Substitutions in a minibinder against a phosphodiesterase

The target is a phosphodiesterase from Microbacteriaceae.

Target sequence: MSGTLARIGGNVLAGLVSAVRLVRQPRPLHPHGVALSGTLTPVAGRAASGLAWLDALDGTLAVDARFSRGGGLPAALPDVLGLALRIPEEGGTTVDVLLASTGVSPTDRFLLAPRRALSGARLTTLMPYRGSAGPVLLGVLVDADPPLPAGADDLGRVLATRPARMRLVHATPRGRWHVAARIELTHDADGPLDTATRADPVLAAPPGDTTYPWTRRLRSPGYRVARAGRPVASRHAAQDPDA

Starting binder sequence: SEEKEAIFFFIDEMAEFAADANEEMREAKKKNKDDDPDDLKKAQKKQIKKFKKFFKKLEKKFKKKFKGVNYKIFKIYFLIFFFQYFLIFLFYYS

Backbone model:
Amino acid sequence: MSGTLARIGGNVLAGLVSAVRLVRQPRPLHPHGVALSGTLTPVAGRAASGLAWLDALDGTLAVDARFSRGGGLPAALPDVLGLALRIPEEGGTTVDVLLASTGVSPTDRFLLAPRRALSGARLTTLMPYRGSAGPVLLGVLVDADPPLPAGADDLGRVLATRPARMRLVHATPRGRWHVAARIELTHDADGPLDTATRADPVLAAPPGDTTYPWTRRLRSPGYRVARAGRPVASRHAAQDPDA
Amino acid sequence: SEEKEAIFFFIDEMAEFAADANEEMREAKKKNKDDDPDDLKKAQKKQIKKFKKFFKKLEKKFKKKFKGVNYKIFKIYFLIFFFQYFLIFLFYYS
């Protein structure tokens, strides 16, 4: 009898330690977050979630996000993955959606699950939201292809050159997952790795002619790219010695 | 099986409580425009008391509804949801 409790208790304790670290970010001991930004596009014909802000989303929206590792384990080891999404809503405010890597079945969607890669990861909100027809979980299903690592430094380098694609999903506590939106996230290599100093509205302004060569290849639908300018100012403007 | 039904009963009851607790804490955080940490701590302590009362009621409901299920299984799922839910909730809103 007690052997089952010990095994379950060990897995639960490991998951709780990881979840506590995710909640108390950013941590000086683990500045292993990756600042991300990109777009969220609602899917046509999507099922109502019962969350007014989510059901009211219209058109492609600019979003900010932060990736993190919850347990602070070395990049070579599996860890609980965290993703914080900042989604704009009507009235100029934002909704923060905090997700952690979990299962997806009716029972294990409430249990943290370590992951070795961000590609193919499944992340959910452990705390449900109050929806109009009952509790609602949100989740993110990260595309399995192309491969995306879960180490912060490696992930930042990869997402500087190609996007993380994922689907925002919702479900009742035991129900099926329904797709609400598609999300694409990238990392701006010209900014810091972590979000603490990266308040850059990349999608609100057209990029310079030399700043985002890889984003042009990514063909982000929200971009209107001005390609006429020269990189000369970037070399000289950064070196003003008359301060 | 009756054990699977008992697990789903826990999930449904916990999800309802957690959704209400999450909404109440979000509302309390929005009202705290001055970012007074003592006001948020009071709201957290209130939720802990509600959680304890909720679990006592849940235990009574479980014993009445699932008489054929081993009571140690109820304690296992109670421990899982208690530690995971409460620690995340306490640290998420602190």

All structures and changes in binding described here are computational predictions, not measurements.

Will N70D let the binder engage the target more strongly?

Result: No, the variant is predicted to engage about as strongly. The binder's Asn70 sits in a loop and only grazes the target's Met1. Aspartate adds a negative charge and finds no lasting partner. The binder shifts and its Arg26 meets the target's Tyr129, with no net benefit. The starting design remains the running best.

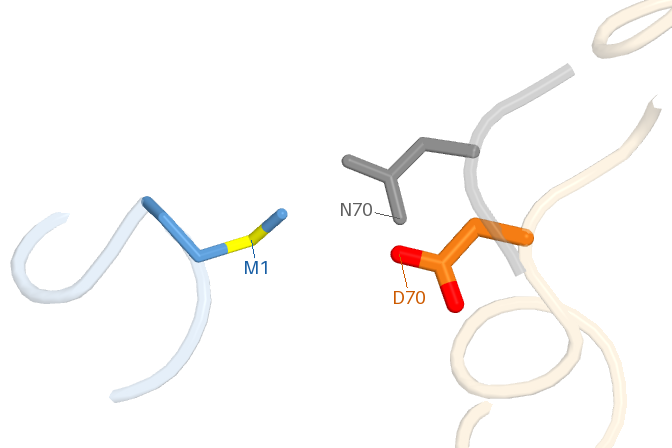
N70D near the target's Met1, with the old side chain gray, the new one orange and target residues blue. Dashes in these pictures mark polar contacts in a single prediction; the text goes by what most predictions agree on, which may be fewer bonds.

Does I7F disrupt the binder's predicted association with the target?

Result: No, association is predicted to improve. Ile7, in the binder's first helix, hardly reaches the target's Thr107, whereas phenylalanine rests against both Pro106 and Thr107. The longer, flat side chain probably covers this loop better. As the binder resettles, its Met14 meets the target's Phe110 and its Tyr77 hydrogen-bonds to the backbone of Thr107. Binder Ile11 trades Thr107 for Pro173, and binder Ile88 leaves the target's Leu126. I7F is carried forward into the running best.

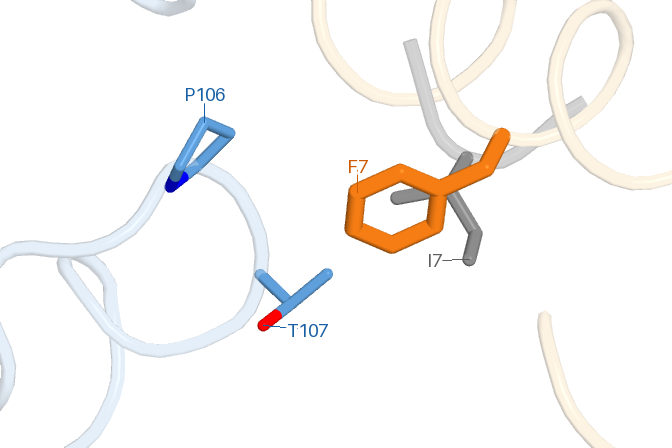
I7F with the target's Pro106 and Thr107, the old binder overlaid on the new pose.

Claim: the L90V variant is predicted to be a better binder than the running best. Agree or disagree?

Result: Disagree; the prediction is about equal. Neither leucine nor the smaller valine makes steady contact with the target from this spot in the binder's third helix, which may be why the swap matters little, even though the pose moves and some packing is lost elsewhere. The substitution is not kept.

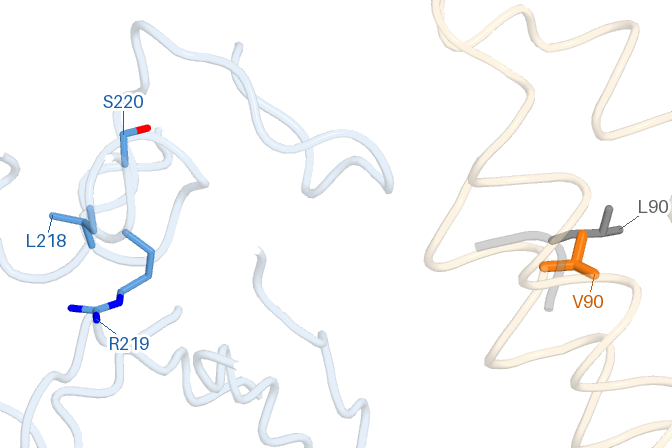
L90V with the target's Leu218, Arg219 and Ser220.

True or false: with F83L, the binder is no longer expected to bind as well as the running best.

Result: False; it is expected to bind about as well. Phe83, in the binder's third helix, lies against Leu16 and Val20 of the target. Leucine keeps only Leu16, in a shifted pose. A smaller hydrophobic side chain seems sufficient but offers no advantage, so Phe83 stays.

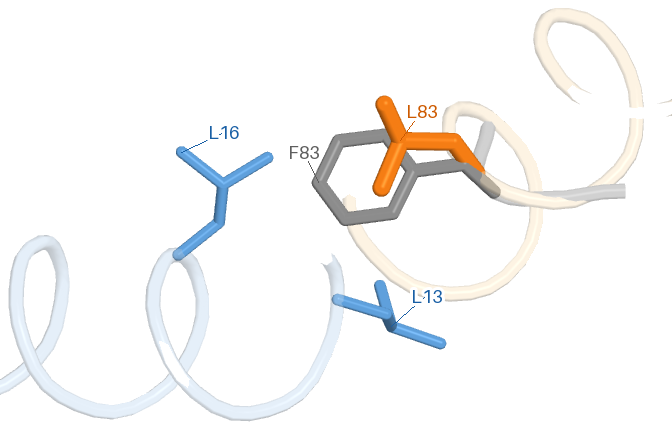
F83L with the target's Leu13 and Leu16, the old binder overlaid on the new pose.

Will L87I/L90N let the binder engage the target more strongly?

Result: Yes, the predicted engagement is stronger. In the binder's third helix, Leu87 touches Ala19 and Val23 on a target helix. Isoleucine, equal in size but branched nearer the backbone, keeps both and adds Leu22. The polar Asn90 brushes the target's Arg27, where leucine had no steady partner. With the pose adjusted, the binder's Tyr77 gains the target's Phe110, Gln84 gains Leu111, and Tyr92 hydrogen-bonds to the backbone of Leu99, while the binder's Ile80 and Phe91 lose some packing. A closer hydrophobic fit is a plausible reason, but neither substitution is tested alone. Both join I7F in the running best.

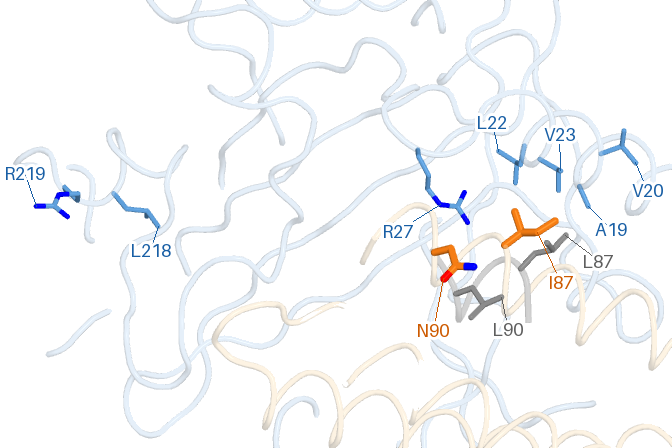
L87I/L90N with the target's Ala19, Val20, Leu22, Val23 and Arg27.

Does N22F/Y77F disrupt the binder's predicted association with the target?

Result: Yes, the predicted association is severely disrupted. Asn22, in the binder's first helix, touches the target's Met127 and hydrogen-bonds to the backbone of Pro128. Phenylalanine retains only the Met127 contact. Tyr77, in the third helix, bonds to the backbone of the target's Thr107 and nestles against Val12, Phe110 and Leu111. Without its hydroxyl, the ring keeps only Val12, and the binder shifts. Each substitution removes a polar group that probably helps position the binder, though their shares of the loss cannot be separated. Neither is kept.

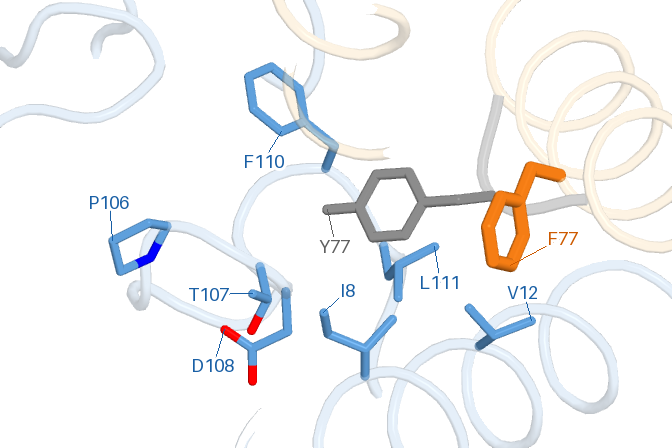
Y77F with target residues including Val12, Thr107, Phe110 and Leu111.

Claim: the Y77L/F81M variant is predicted to be a better binder than the running best. Agree or disagree?

Result: Disagree; it is predicted to bind worse. Both aromatic rings, a turn apart in the binder's third helix, give way to nonaromatic side chains. Leu77 touches the target's Ile8 and Val12 but loses Phe110, Leu111 and the hydrogen bond to Thr107. Phe81 spans the target's Phe110, Leu126 and Met127, whereas methionine holds only Phe110. The pose also moves. Hydrophobicity alone seems insufficient for this pair of positions, and both original residues stay.

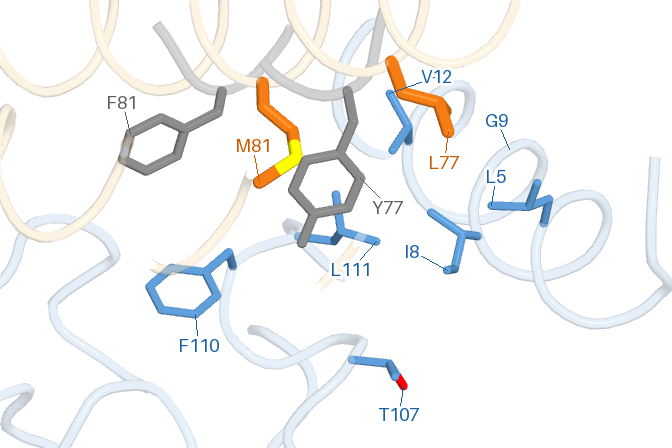
Y77L/F81M with target residues including Ile8, Val12, Thr107, Phe110 and Leu111.

True or false: with I76W, the binder is no longer expected to bind as well as the running best.

Result: False; predicted binding is essentially unchanged. In the running best, Ile76 of the third helix only skims the target's Val12. The much larger tryptophan makes no steady contact, so its extra surface apparently goes unused. Ile76 stays.

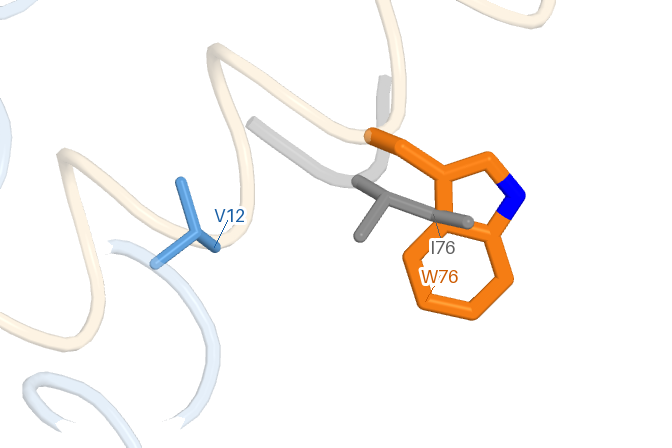
I76W near the target's Val12.

Will R26Q let the binder engage the target more strongly?

Result: No, the modelled engagement is about the same. Arg26, in the binder's first helix, leans on the target's Tyr129. The shorter, neutral glutamine loses that contact without apparent cost, suggesting that it contributes little. The running best keeps Arg26.

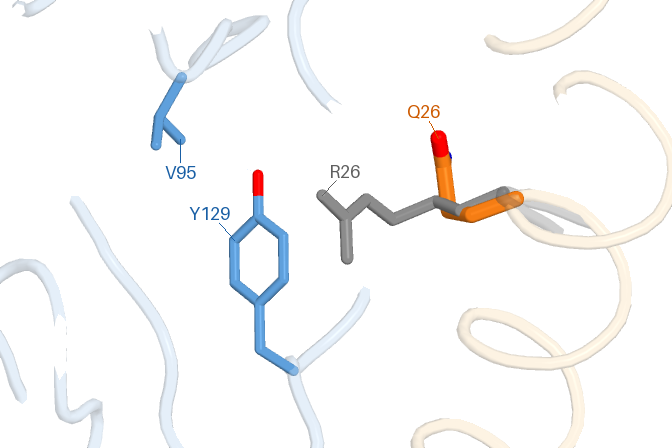
R26Q with the target's Val95 and Tyr129.

Does A15L/N22R disrupt the binder's predicted association with the target?

Result: Yes, predicted association is far weaker, and the variant cannot be placed on the target with confidence. In the running best, Ala15 of the first helix fits against the target's Pro135 and Pro173, and Asn22 bonds to the backbone of Pro128. Leucine may crowd the prolines, and the long, charged arginine may be unable to reproduce that bond. With two substitutions and no reliable structure, both explanations are tentative. Neither substitution is kept.

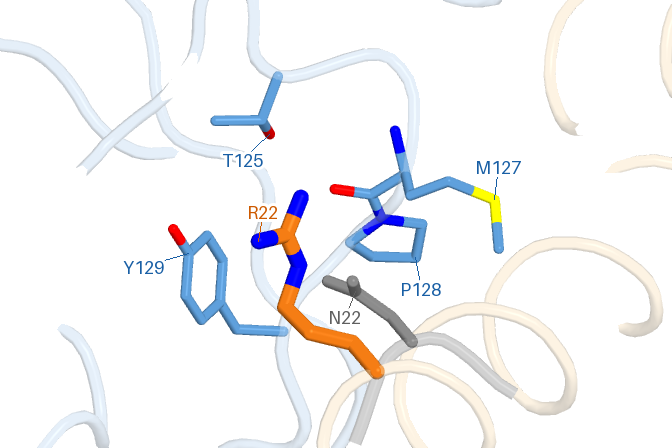
N22R with the target's Thr125, Met127, Pro128 and Tyr129, the variant overlaid on the earlier design's pose.

Claim: the F8G variant is predicted to be a better binder than the running best. Agree or disagree?

Result: Disagree; the two are predicted to be about equal. Phe8, in the binder's first helix, lies against the target's Arg174, which glycine scarcely reaches. The binder's Ile11 picks up packing with Arg174 while its Asp12 loses it. The ring appears dispensable, perhaps because Ile11 compensates, but the substitution is not kept.

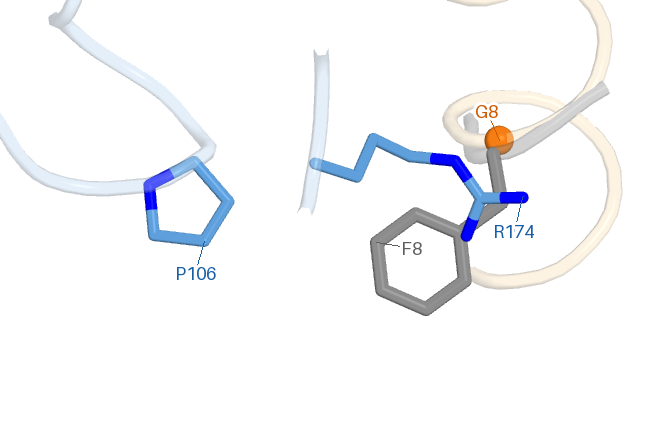
F8G with the target's Pro106 and Arg174.

True or false: with A18R, the binder is no longer expected to bind as well as the running best.

Result: True, it is expected to bind far less well. Ala18, in the binder's first helix, sits against the target's Met127 and Pro128. Arginine hydrogen-bonds to Tyr129 and to the backbone of Thr125 and Met127, but gives up Pro128. The binder moves, breaking the salt bridge from its Asp12 to the target's Arg174 and parting its Met14 from the target's Phe110. Making room for the long side chain probably costs more than the new bonds return. Ala18 stays.

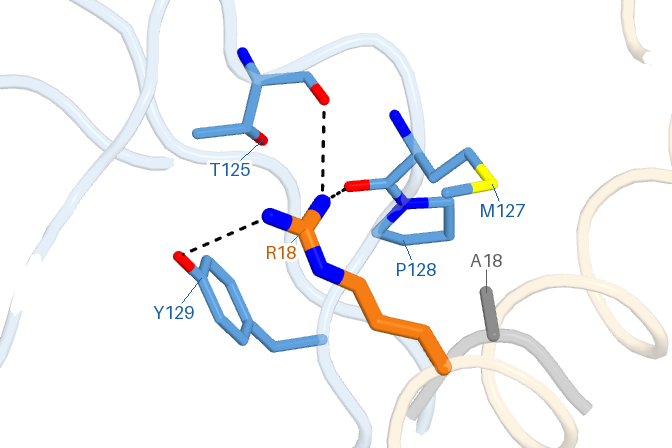
A18R with the target's Thr125, Met127, Pro128 and Tyr129, the old binder overlaid on the new pose.

Will A19I let the binder engage the target more strongly?

Result: No, the predicted engagement is much weaker. The binder's Ala19, in the first helix, tucks among the target's Pro128, Arg130 and Pro135. Isoleucine only grazes Arg130 and Thr215. In the shifted pose, the binder's Ala15 trades the target's Pro135 for Pro128, and its Met14 leaves Phe110. The site seems too tight for a branched side chain, even a hydrophobic one. The alanine stays.

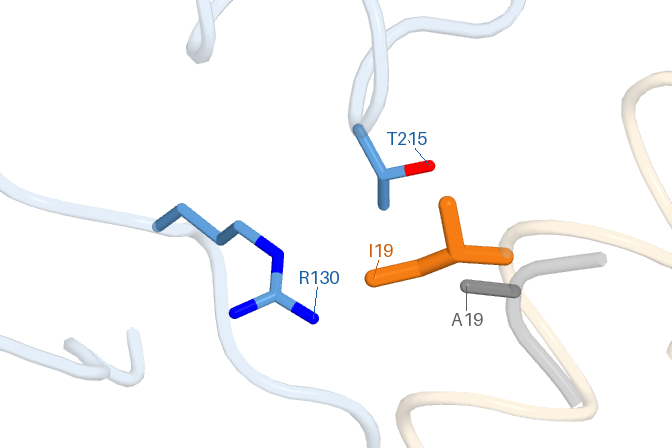
A19I with the target's Arg130 and Thr215, the old binder overlaid on the new pose.

Does I76A/S94A disrupt the binder's predicted association with the target?

Result: No, predicted association is about the same. The binder's Ile76 and its terminal Ser94 make only glancing contact with the target's Val12 and Arg27, respectively, and neither alanine has a steady partner. Binder Ile80 now reaches Val12. Together with I76W, this suggests that size matters little at position 76. Neither substitution is kept.

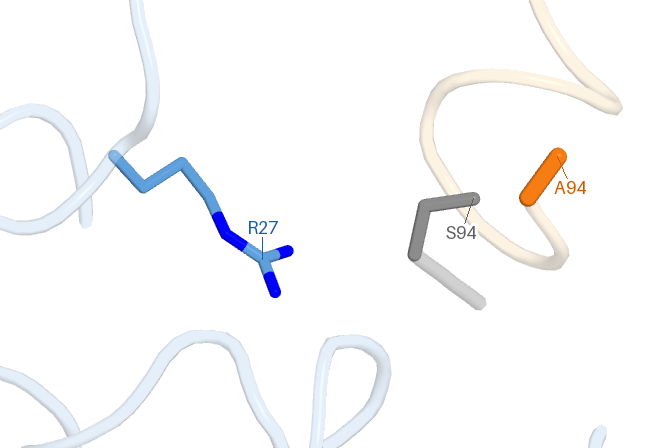
S94A near the target's Arg27.

Claim: the Q84K variant is predicted to be a better binder than the running best. Agree or disagree?

Result: Disagree; it is predicted to bind far worse. Gln84, in the binder's third helix, hydrogen-bonds to the backbone of the target's Phe110 and Leu112 and rests on Leu111 and Leu112. Lysine keeps only the bond to Phe110 and leans on Leu126 instead. The binder shifts, and its Met14 and Tyr77 lose their packing with the target's Phe110. Glutamine's amide can both donate and accept hydrogen bonds, whereas lysine only donates and brings a charge into hydrophobic surroundings, which may explain the loss. Gln84 stays.

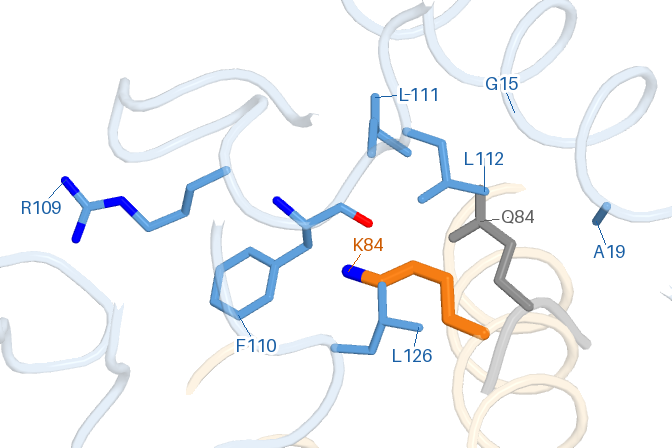
Q84K with target residues including Phe110, Leu111, Leu112 and Leu126.

True or false: with A19D, the binder is no longer expected to bind as well as the running best.

Result: True, its predicted binding is much poorer. Aspartate forms a salt bridge with the target's Arg130 but loses alanine's contacts with Pro128 and Pro135. The binder moves, its Ala15 and Met14 changing contacts as they do with A19I, and a new salt bridge from its Glu5 to the target's Arg174 does not make up the loss. Since a hydrophobic and a charged replacement both fare badly, small size is probably what matters here. The alanine stays.

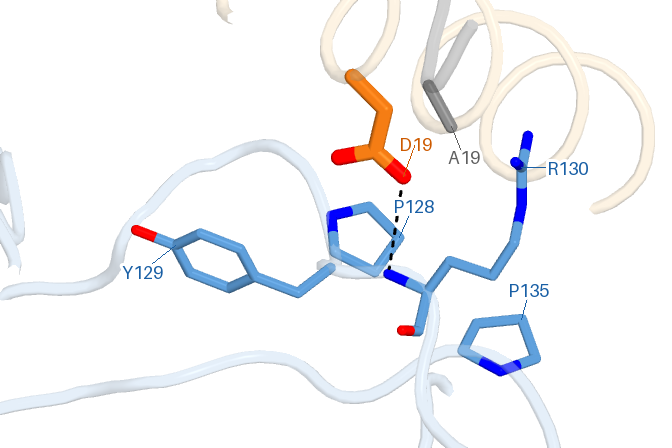
A19D with the target's Pro128, Tyr129, Arg130 and Pro135.

The best design overall carries I7F/L87I/L90N. It is predicted to bind far better than the starting design, with a confidently modelled interface.

Final binder sequence: SEEKEAFFFFIDEMAEFAADANEEMREAKKKNKDDDPDDLKKAQKKQIKKFKKFFKKLEKKFKKKFKGVNYKIFKIYFLIFFFQYFIIFNFYYS

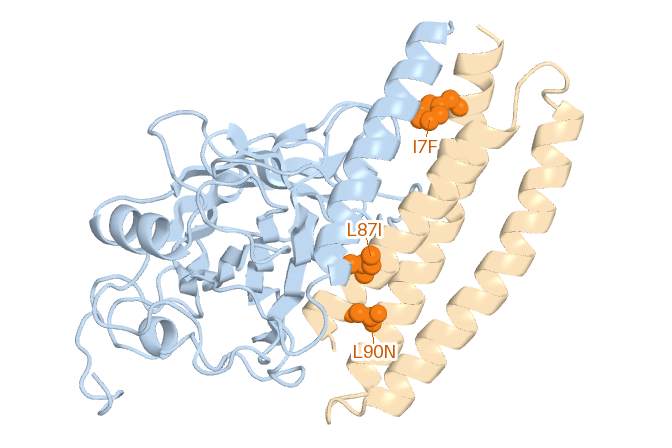
The final complex, with the target pale blue, the binder pale orange and side chains that differ from the start as orange spheres.

For this target, the predictions favor a first helix that lies close against the target's loops. That means phenylalanine at binder position 7, beside the target's Thr107, and alanine at 18 and 19, against the stretch from Met127 to Arg130. The small Ala15 and the backbone-bonding Asn22 also look worth keeping, though they are changed only in paired substitutions. The binder's Asp12, Glu16 and Asp20 form salt bridges with the target's Arg174 and Arg130, but their importance is untested.

In the binder's third helix, the predictions favor a neutral amide at 84 to bond with the backbone of the target's Phe110 and Leu112. Evidence from paired substitutions supports tyrosine at 77 and phenylalanine at 81 around the target's Phe110, and isoleucine at 87, against its Ala19, Leu22 and Val23, together with asparagine at 90. Binder positions 8, 26, 70, 76, 83 and 94 tolerate the changes tried without gain. The predictions argue against larger side chains at 18 and 19, even ones that add hydrogen bonds or a salt bridge, and against giving up the binder's hydrogen bonds to the backbone of the target's loops.